Editing a minibinder against a Mycobacteriales glutaredoxin domain-containing protein

The starting design is a helical minibinder of 81 residues, modelled against a glutaredoxin domain-containing protein from Mycobacteriales.

Target: MWFVTDNSKTPGNDASTATSSDDTAAPLTMYTTSWCGYCARLKTALRSQGIEWAEIDIEADPKAAEFVGSVNGGNHVVPTVLYSDGSTATNPSITQVREKLAAL

Starting design: SYYYNYYYNYYYIYYFERVVDEITDKILAKTGLAGDPAARAAIFAAVVEYLDTEEGMKWMDEEFAEHPEEIMARIDAWRAR

Modelled complex:
Amino acid sequence: MWFVTDNSKTPGNDASTATSSDDTAAPLTMYTTSWCGYCARLKTALRSQGIEWAEIDIEADPKAAEFVGSVNGGNHVVPTVLYSDGSTATNPSITQVREKLAAL
Amino acid sequence: SYYYNYYYNYYYIYYFERVVDEITDKILAKTGLAGDPAARAAIFAAVVEYLDTEEGMKWMDEEFAEHPEEIMARIDAWRAR
């Protein structure tokens, strides 16, 4: 069962999702920019599956941009996902994220 | 191309969830499940997951889905793998 409406912010259910997405303790961290269609698509998919994540905007965080470059051959590719075991995935599908999280 | 990349970002940032909502609502109406929040959540998630596949993205590139039965069939086929 998907948790799209109950875990979302907007009408009356609000803050649980926002609280969940603001902490580095989340099961994954997504490196993003505000102008990123693939990032928006992945976030929609994560939300629809009830998966929590933290976001780091690499345009606002030069060290985050350096990290993303280091795992993408020098390119600042977003979305890049960092899992709790230290491994990364570049532009993963929701299926890949689910399978990875299940294996942790 | 430039227009494709620009459109792609705008679409996913601003319109994608609305498109998924519209597809979801059409499916709910056709299946008689309108007003069932659990059914809506499940269908929404299934639509999003299908549209995240290469096949689903290609389908979206040919405009927005207008045939929810076809979308559900493609999602069902995908999930059966």

How does it sit? The binder's first helix lies along the target from Trp35 to Arg47, and its second meets target Thr44, Ala45 and Ser48 and reaches Arg98. Binder Asp52, in the following loop, and Met57, in the third helix, both touch target Arg41. All structures and binding effects here are computed predictions, with no experimental measurement behind them. Each new design is made from the best so far, the working design, and compared with it.

1. What happens if we change alanine 42 to isoleucine and glutamate 49 to arginine, both in the binder's second helix? Result: Predicted affinity falls sharply, and both edits are dropped. Binder Ala42 has no steady contact, while Glu49 hydrogen-bonds to target Gln49 and forms a salt bridge with Arg98. The new design cannot be placed reliably. Repulsion between arginines is a plausible cause, but the edits are not separated.

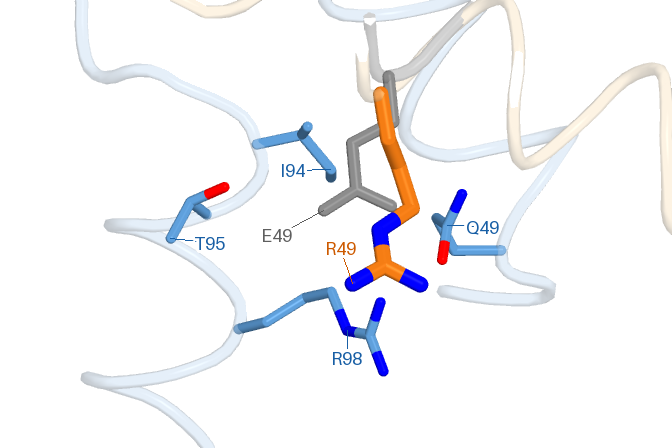
Glutamate 49 to arginine, with the old side chain gray, the new one orange, and target Gln49, Ile94, Thr95 and Arg98 blue. Dashes in these pictures mark polar contacts in a single prediction; the text follows the consensus of the predictions, so the two can differ.

2. What about tyrosine 50 to lysine, in the same helix? Result: This design comes out behind in the prediction and is set aside. Neither side chain touches the target steadily, yet the pose shifts: binder Tyr6 leaves target Trp35 and binder Val48 leaves target Thr44, while other contacts form. The effect appears indirect.

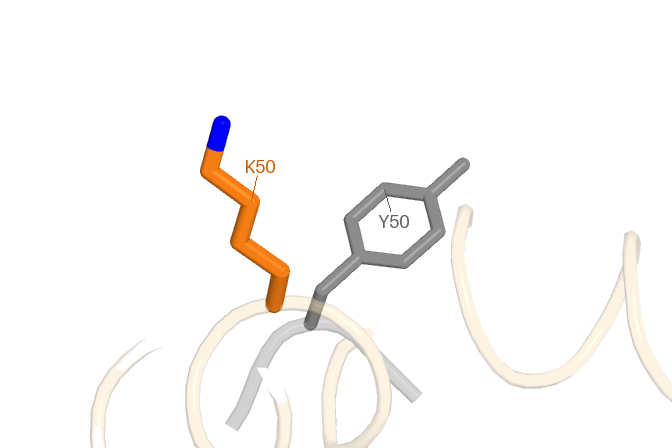
Tyrosine 50 to lysine, with the old binder laid onto the new pose and no target residue near enough to draw.

3. In the first helix, how do asparagine 9 to histidine and phenylalanine 16 to glutamine fare? Result: The pair is computed to be strongly unfavorable and is discarded. Binder Asn9 hydrogen-bonds to the backbone of target Gly37, and binder Phe16 rests on target Thr44. With both replaced, no trustworthy pose emerges. Disturbing either the hydrogen bond or the nonpolar packing could be responsible.

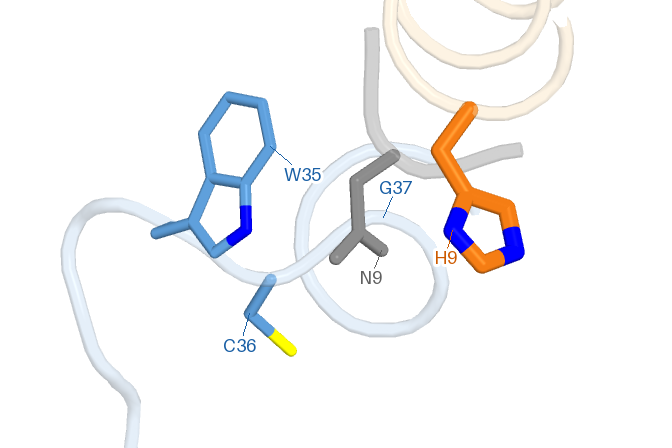
Asparagine 9 to histidine, laid onto the earlier pose beside target Trp35, Cys36 and Gly37.

4. What does aspartate 52 to leucine do in the binder's loop? Result: It gives a much poorer predicted binder, so aspartate stays. Binder Asp52 forms a salt bridge with target Arg41 and hydrogen-bonds to the backbone of target Ile94. Leucine has a similar branched shape but its side chain can do neither, which probably explains why the model finds no convincing placement.

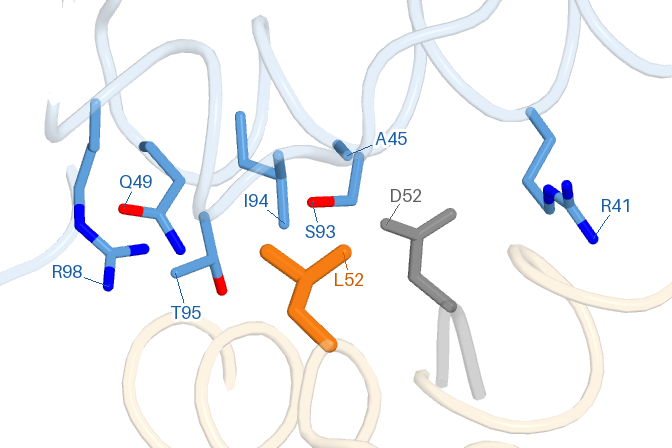
Aspartate 52 to leucine, laid onto the earlier pose near target Arg41, Ser93 and Ile94.

5. And isoleucine 13 to methionine, in the first helix? Result: Predicted affinity rises greatly, and this becomes the working design. Isoleucine touches target Trp35 and Cys36; methionine also reaches Ser34 and Ala40. Its longer, flexible chain may follow this surface more closely. The pose shifts too, bringing binder Tyr12 and Met57 against target Tyr38 while binder Tyr6 and Tyr8 lose their packing, so the gain need not be wholly local.

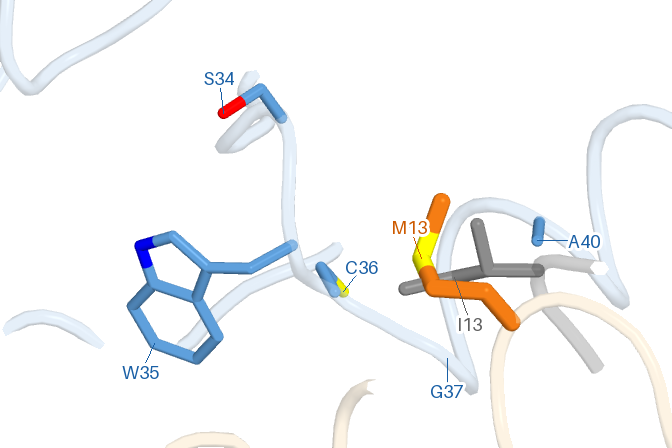
Isoleucine 13 to methionine, with target Ser34, Trp35, Cys36, Gly37 and Ala40.

6. What follows from phenylalanine 16 to tryptophan and phenylalanine 44 to tryptophan, in the first and second helices? Result: The design comes out far behind in the prediction, and both phenylalanines stay. The larger rings keep the same target partners, Arg41 and Thr44 for binder position 16, and Thr44 and Ser48 for position 44. But the binder moves, its Met13 losing target Ala40 and its Met57 losing target Tyr38. Extra bulk at either site may displace it.

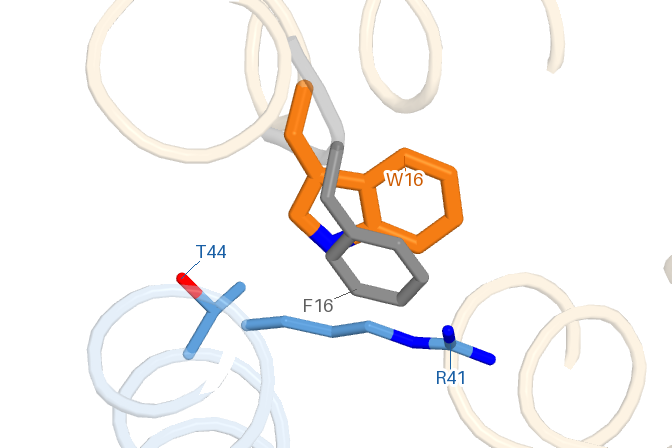
Phenylalanine 16 to tryptophan, beside target Arg41 and Thr44.

7. Suppose the only edit is phenylalanine 44 to histidine? Result: This is expected to hurt badly and is not kept. Phenylalanine lies against target Thr44 and Ser48, whereas histidine only grazes Ser48 in a shifted pose. A smaller, more polar ring seems to cover this face of the target helix poorly.

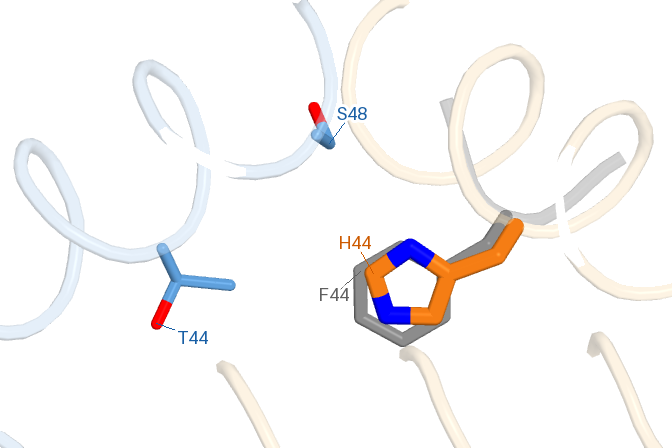
Phenylalanine 44 to histidine, beside target Thr44 and Ser48.

8. How about phenylalanine 16 to tyrosine, with leucine 33 to alanine in a binder loop? Result: Predicted affinity falls, and the working design stands. Tyrosine still meets target Arg41 and Thr44, and binder position 33 has no steady contact either way. As the pose shifts, binder Tyr6 and Tyr10 gain target Trp35, but packing on target Ala40 and Tyr38 is reduced. Either the added hydroxyl or a change within the binder's fold could be the cause.

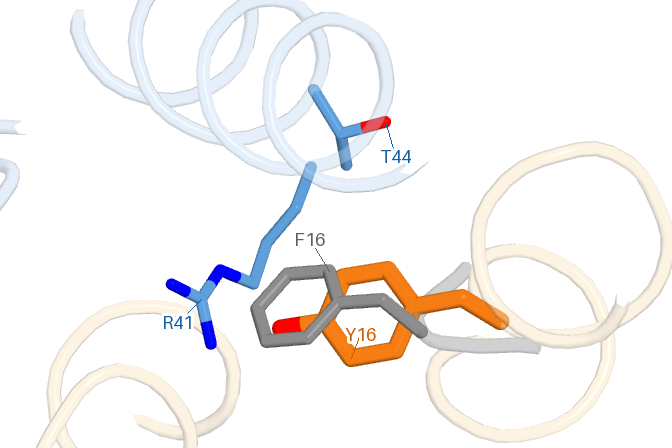
Phenylalanine 16 to tyrosine, beside target Arg41 and Thr44.

9. What do we get from methionine 13 to tryptophan and, in the second helix, alanine 45 to glutamate? Result: We get a far poorer predicted binder and keep neither edit. Binder Met13 fits against target Ser34 through Cys36 and Ala40, and binder Ala45 sits against target Ser48. The new design has no dependable pose. A rigid, bulky ring or a longer, charged side chain might each crowd its site.

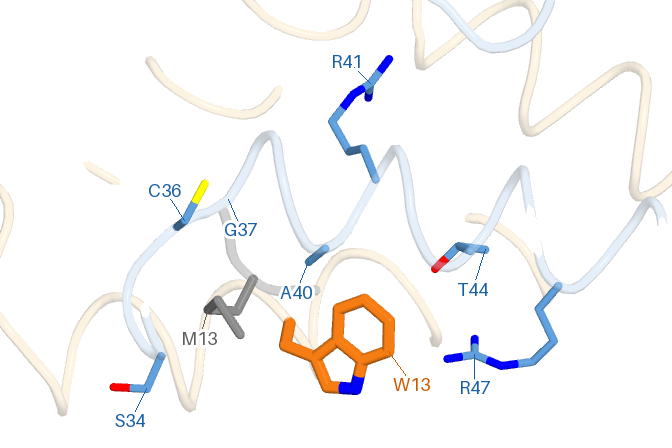
Methionine 13 to tryptophan, with target residues including Ser34, Cys36, Gly37 and Ala40.

10. Near the start of the first helix, what does tyrosine 6 to glutamate do? Result: The edit is computed to be unfavorable, so tyrosine remains. Binder Tyr6 has no steady contact in the working design, and glutamate makes none. In the shifted pose, binder Asn9 trades packing on target Trp35 for backbone hydrogen bonds, and binder Met57 leaves target Tyr38. No direct contact explains the decline.

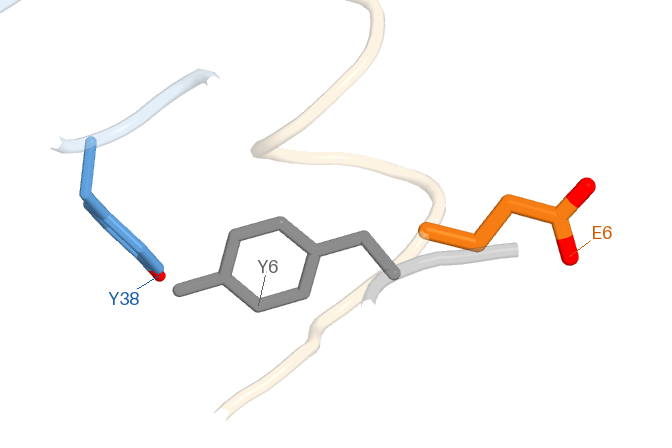
Tyrosine 6 to glutamate, with target Tyr38.

11. What if alanine 29 to glutamate, in the first helix, accompanies tyrosine 50 to lysine? Result: The pair comes out ahead in the prediction, and both edits enter the working design. Neither position touches the target steadily, before or after. The pose adjusts: binder Tyr6 regains target Trp35, binder Asn9 meets target Cys36 and hydrogen-bonds to the Gly37 backbone, and binder Met13 loses target Ala40. Lys50 is unfavorable in design 2, but that design also lacks Met13, so we cannot credit Glu29 alone.

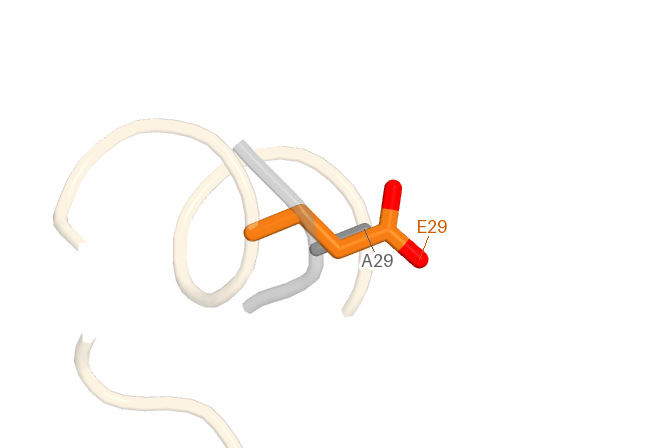
Alanine 29 to glutamate, with no target residue near enough to draw.

12. How does methionine 13 to leucine fare? Result: Predicted affinity falls steeply, and the working design is unchanged. Methionine now touches target Trp35, Cys36 and Gly37; leucine misses Cys36. The pose shifts, and binder Tyr6 and Asn9 also lose their packing on that target loop. Shorter reach might matter in this setting, though that is only an inference.

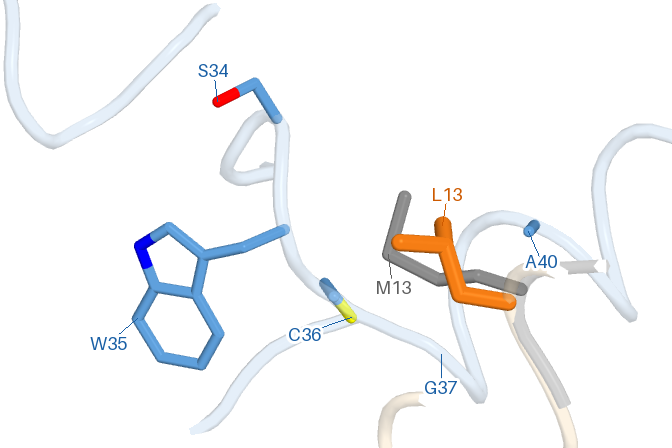
Methionine 13 to leucine, with target Ser34, Trp35, Cys36, Gly37 and Ala40.

13. What of the first-helix neighbors, phenylalanine 16 to tyrosine and glutamate 17 to tyrosine? Result: Together they are expected to hurt greatly, and both are dropped. Binder Phe16 lies on target Arg41 and Thr44, while binder Glu17 touches Thr44 and pairs with target Arg47. The edited binder's placement is uncertain. Tyrosine cannot supply that salt bridge, but Tyr16 also appears in the unfavorable design 8, so either edit may contribute.

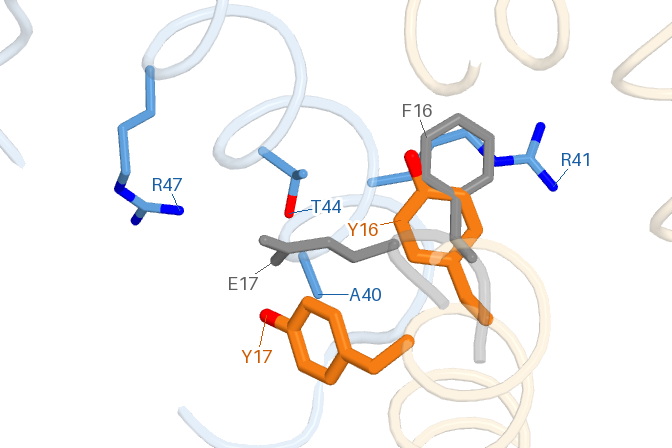
Phenylalanine 16 to tyrosine and glutamate 17 to tyrosine, with target Ala40, Arg41, Thr44 and Arg47.

14. Where do phenylalanine 44 to glutamine and aspartate 52 to valine leave us? Result: The design lands far behind in the prediction and is discarded. The edits remove the ring covering target Thr44 and Ser48 and the carboxylate holding target Arg41 and the Ile94 backbone. No reliable pose results. This agrees with designs 4 and 7, though each edit's share is unknown.

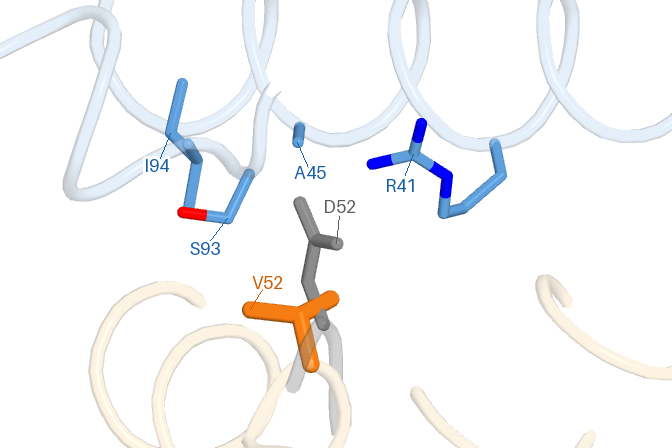
Aspartate 52 to valine, laid onto the earlier pose near target Arg41, Ala45, Ser93 and Ile94.

15. What happens with methionine 13 to lysine and alanine 42 to lysine? Result: This is a poorer predicted binder, and neither edit is carried forward. Where methionine lies against target Trp35, Cys36 and Gly37, lysine merely brushes Gly37 and Ala40. Binder position 42 still makes no steady contact. Binder Asn9 loses its hydrogen bond to target Gly37, although binder Asp61 gains one to target Tyr38. A charged tip may suit the largely nonpolar Trp35 patch poorly, but that edit is not isolated.

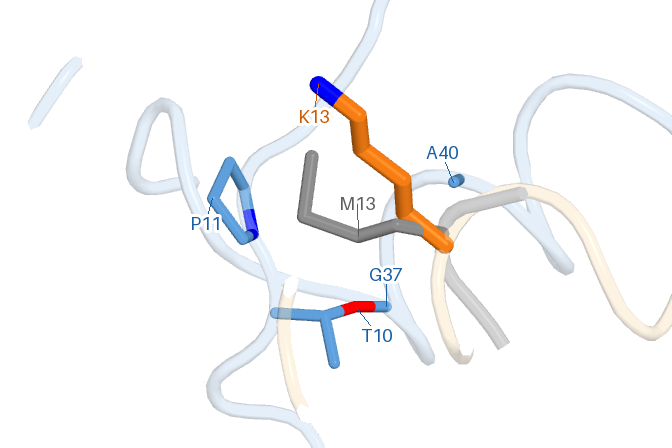
Methionine 13 to lysine, with the old binder laid onto the new pose near target Thr10, Pro11, Gly37 and Ala40.

16. And methionine 13 to leucine with arginine 18 to phenylalanine, both in the first helix? Result: The pair is computed to be favorable and joins the working design. Of methionine's target partners, leucine keeps only Trp35, and binder Tyr6 and Asn9 lose the same packing as in design 12. Only Phe18 distinguishes this design from that one, so it accounts for the reversal when leucine is present. Yet neither arginine nor phenylalanine there touches the target steadily, and the contacts leave the gain unexplained.

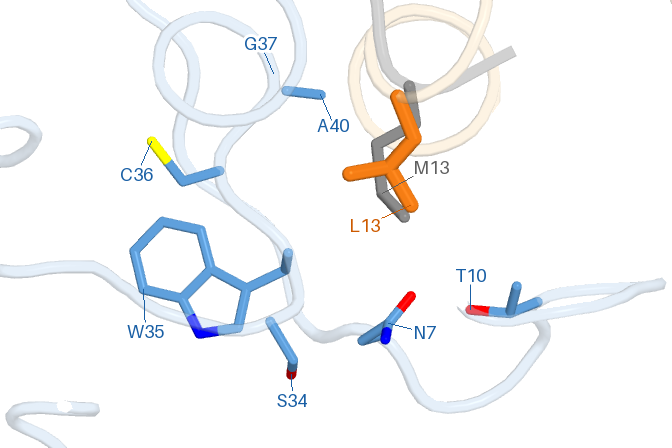
Methionine 13 to leucine, with the old binder laid onto the new pose near target residues including Trp35, Cys36 and Gly37.

Design 16 is the best overall, a far better predicted binder than the start, with a confidently modelled interface. It carries isoleucine 13 to leucine, arginine 18 to phenylalanine, alanine 29 to glutamate and tyrosine 50 to lysine.

Final design: SYYYNYYYNYYYLYYFEFVVDEITDKILEKTGLAGDPAARAAIFAAVVEKLDTEEGMKWMDEEFAEHPEEIMARIDAWRAR

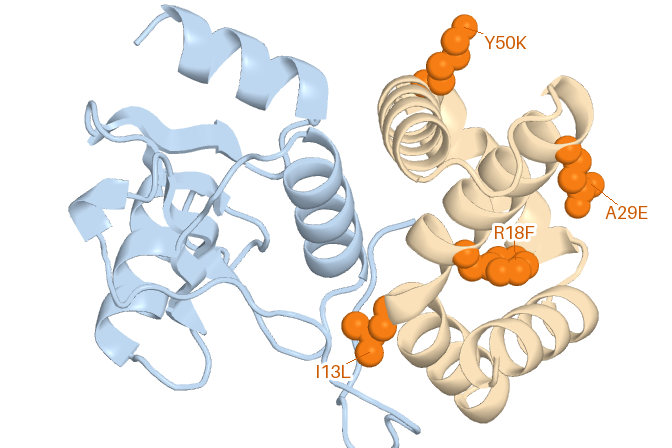
The whole final complex, with the target pale blue, the binder pale orange and side chains that differ from the start as orange spheres.

So what does this target want? The predictions favor acidic side chains facing its arginines. The clearest case is binder Asp52, which engages target Arg41 and the Ile94 backbone. Binder Glu49, opposite target Arg98, and binder Glu17, paired with target Arg47 in earlier poses, also seem worth keeping, though their evidence comes from paired edits. Along the target helix from Arg41 to Ser48, the favored designs keep phenylalanine at binder positions 16 and 44, supported by the binder's nonpolar Ala45, Val48 and Met57.

Against target Trp35, the predictions favor a medium-sized nonpolar side chain at binder position 13: methionine, or leucine when Phe18 accompanies it. They disfavor designs with a nonpolar residue at position 52, larger or more polar replacements at 16 and 44, or tryptophan or lysine at 13. Positions without steady target contact also move predicted affinity in both directions, so each edit is best judged within the sequence that carries it.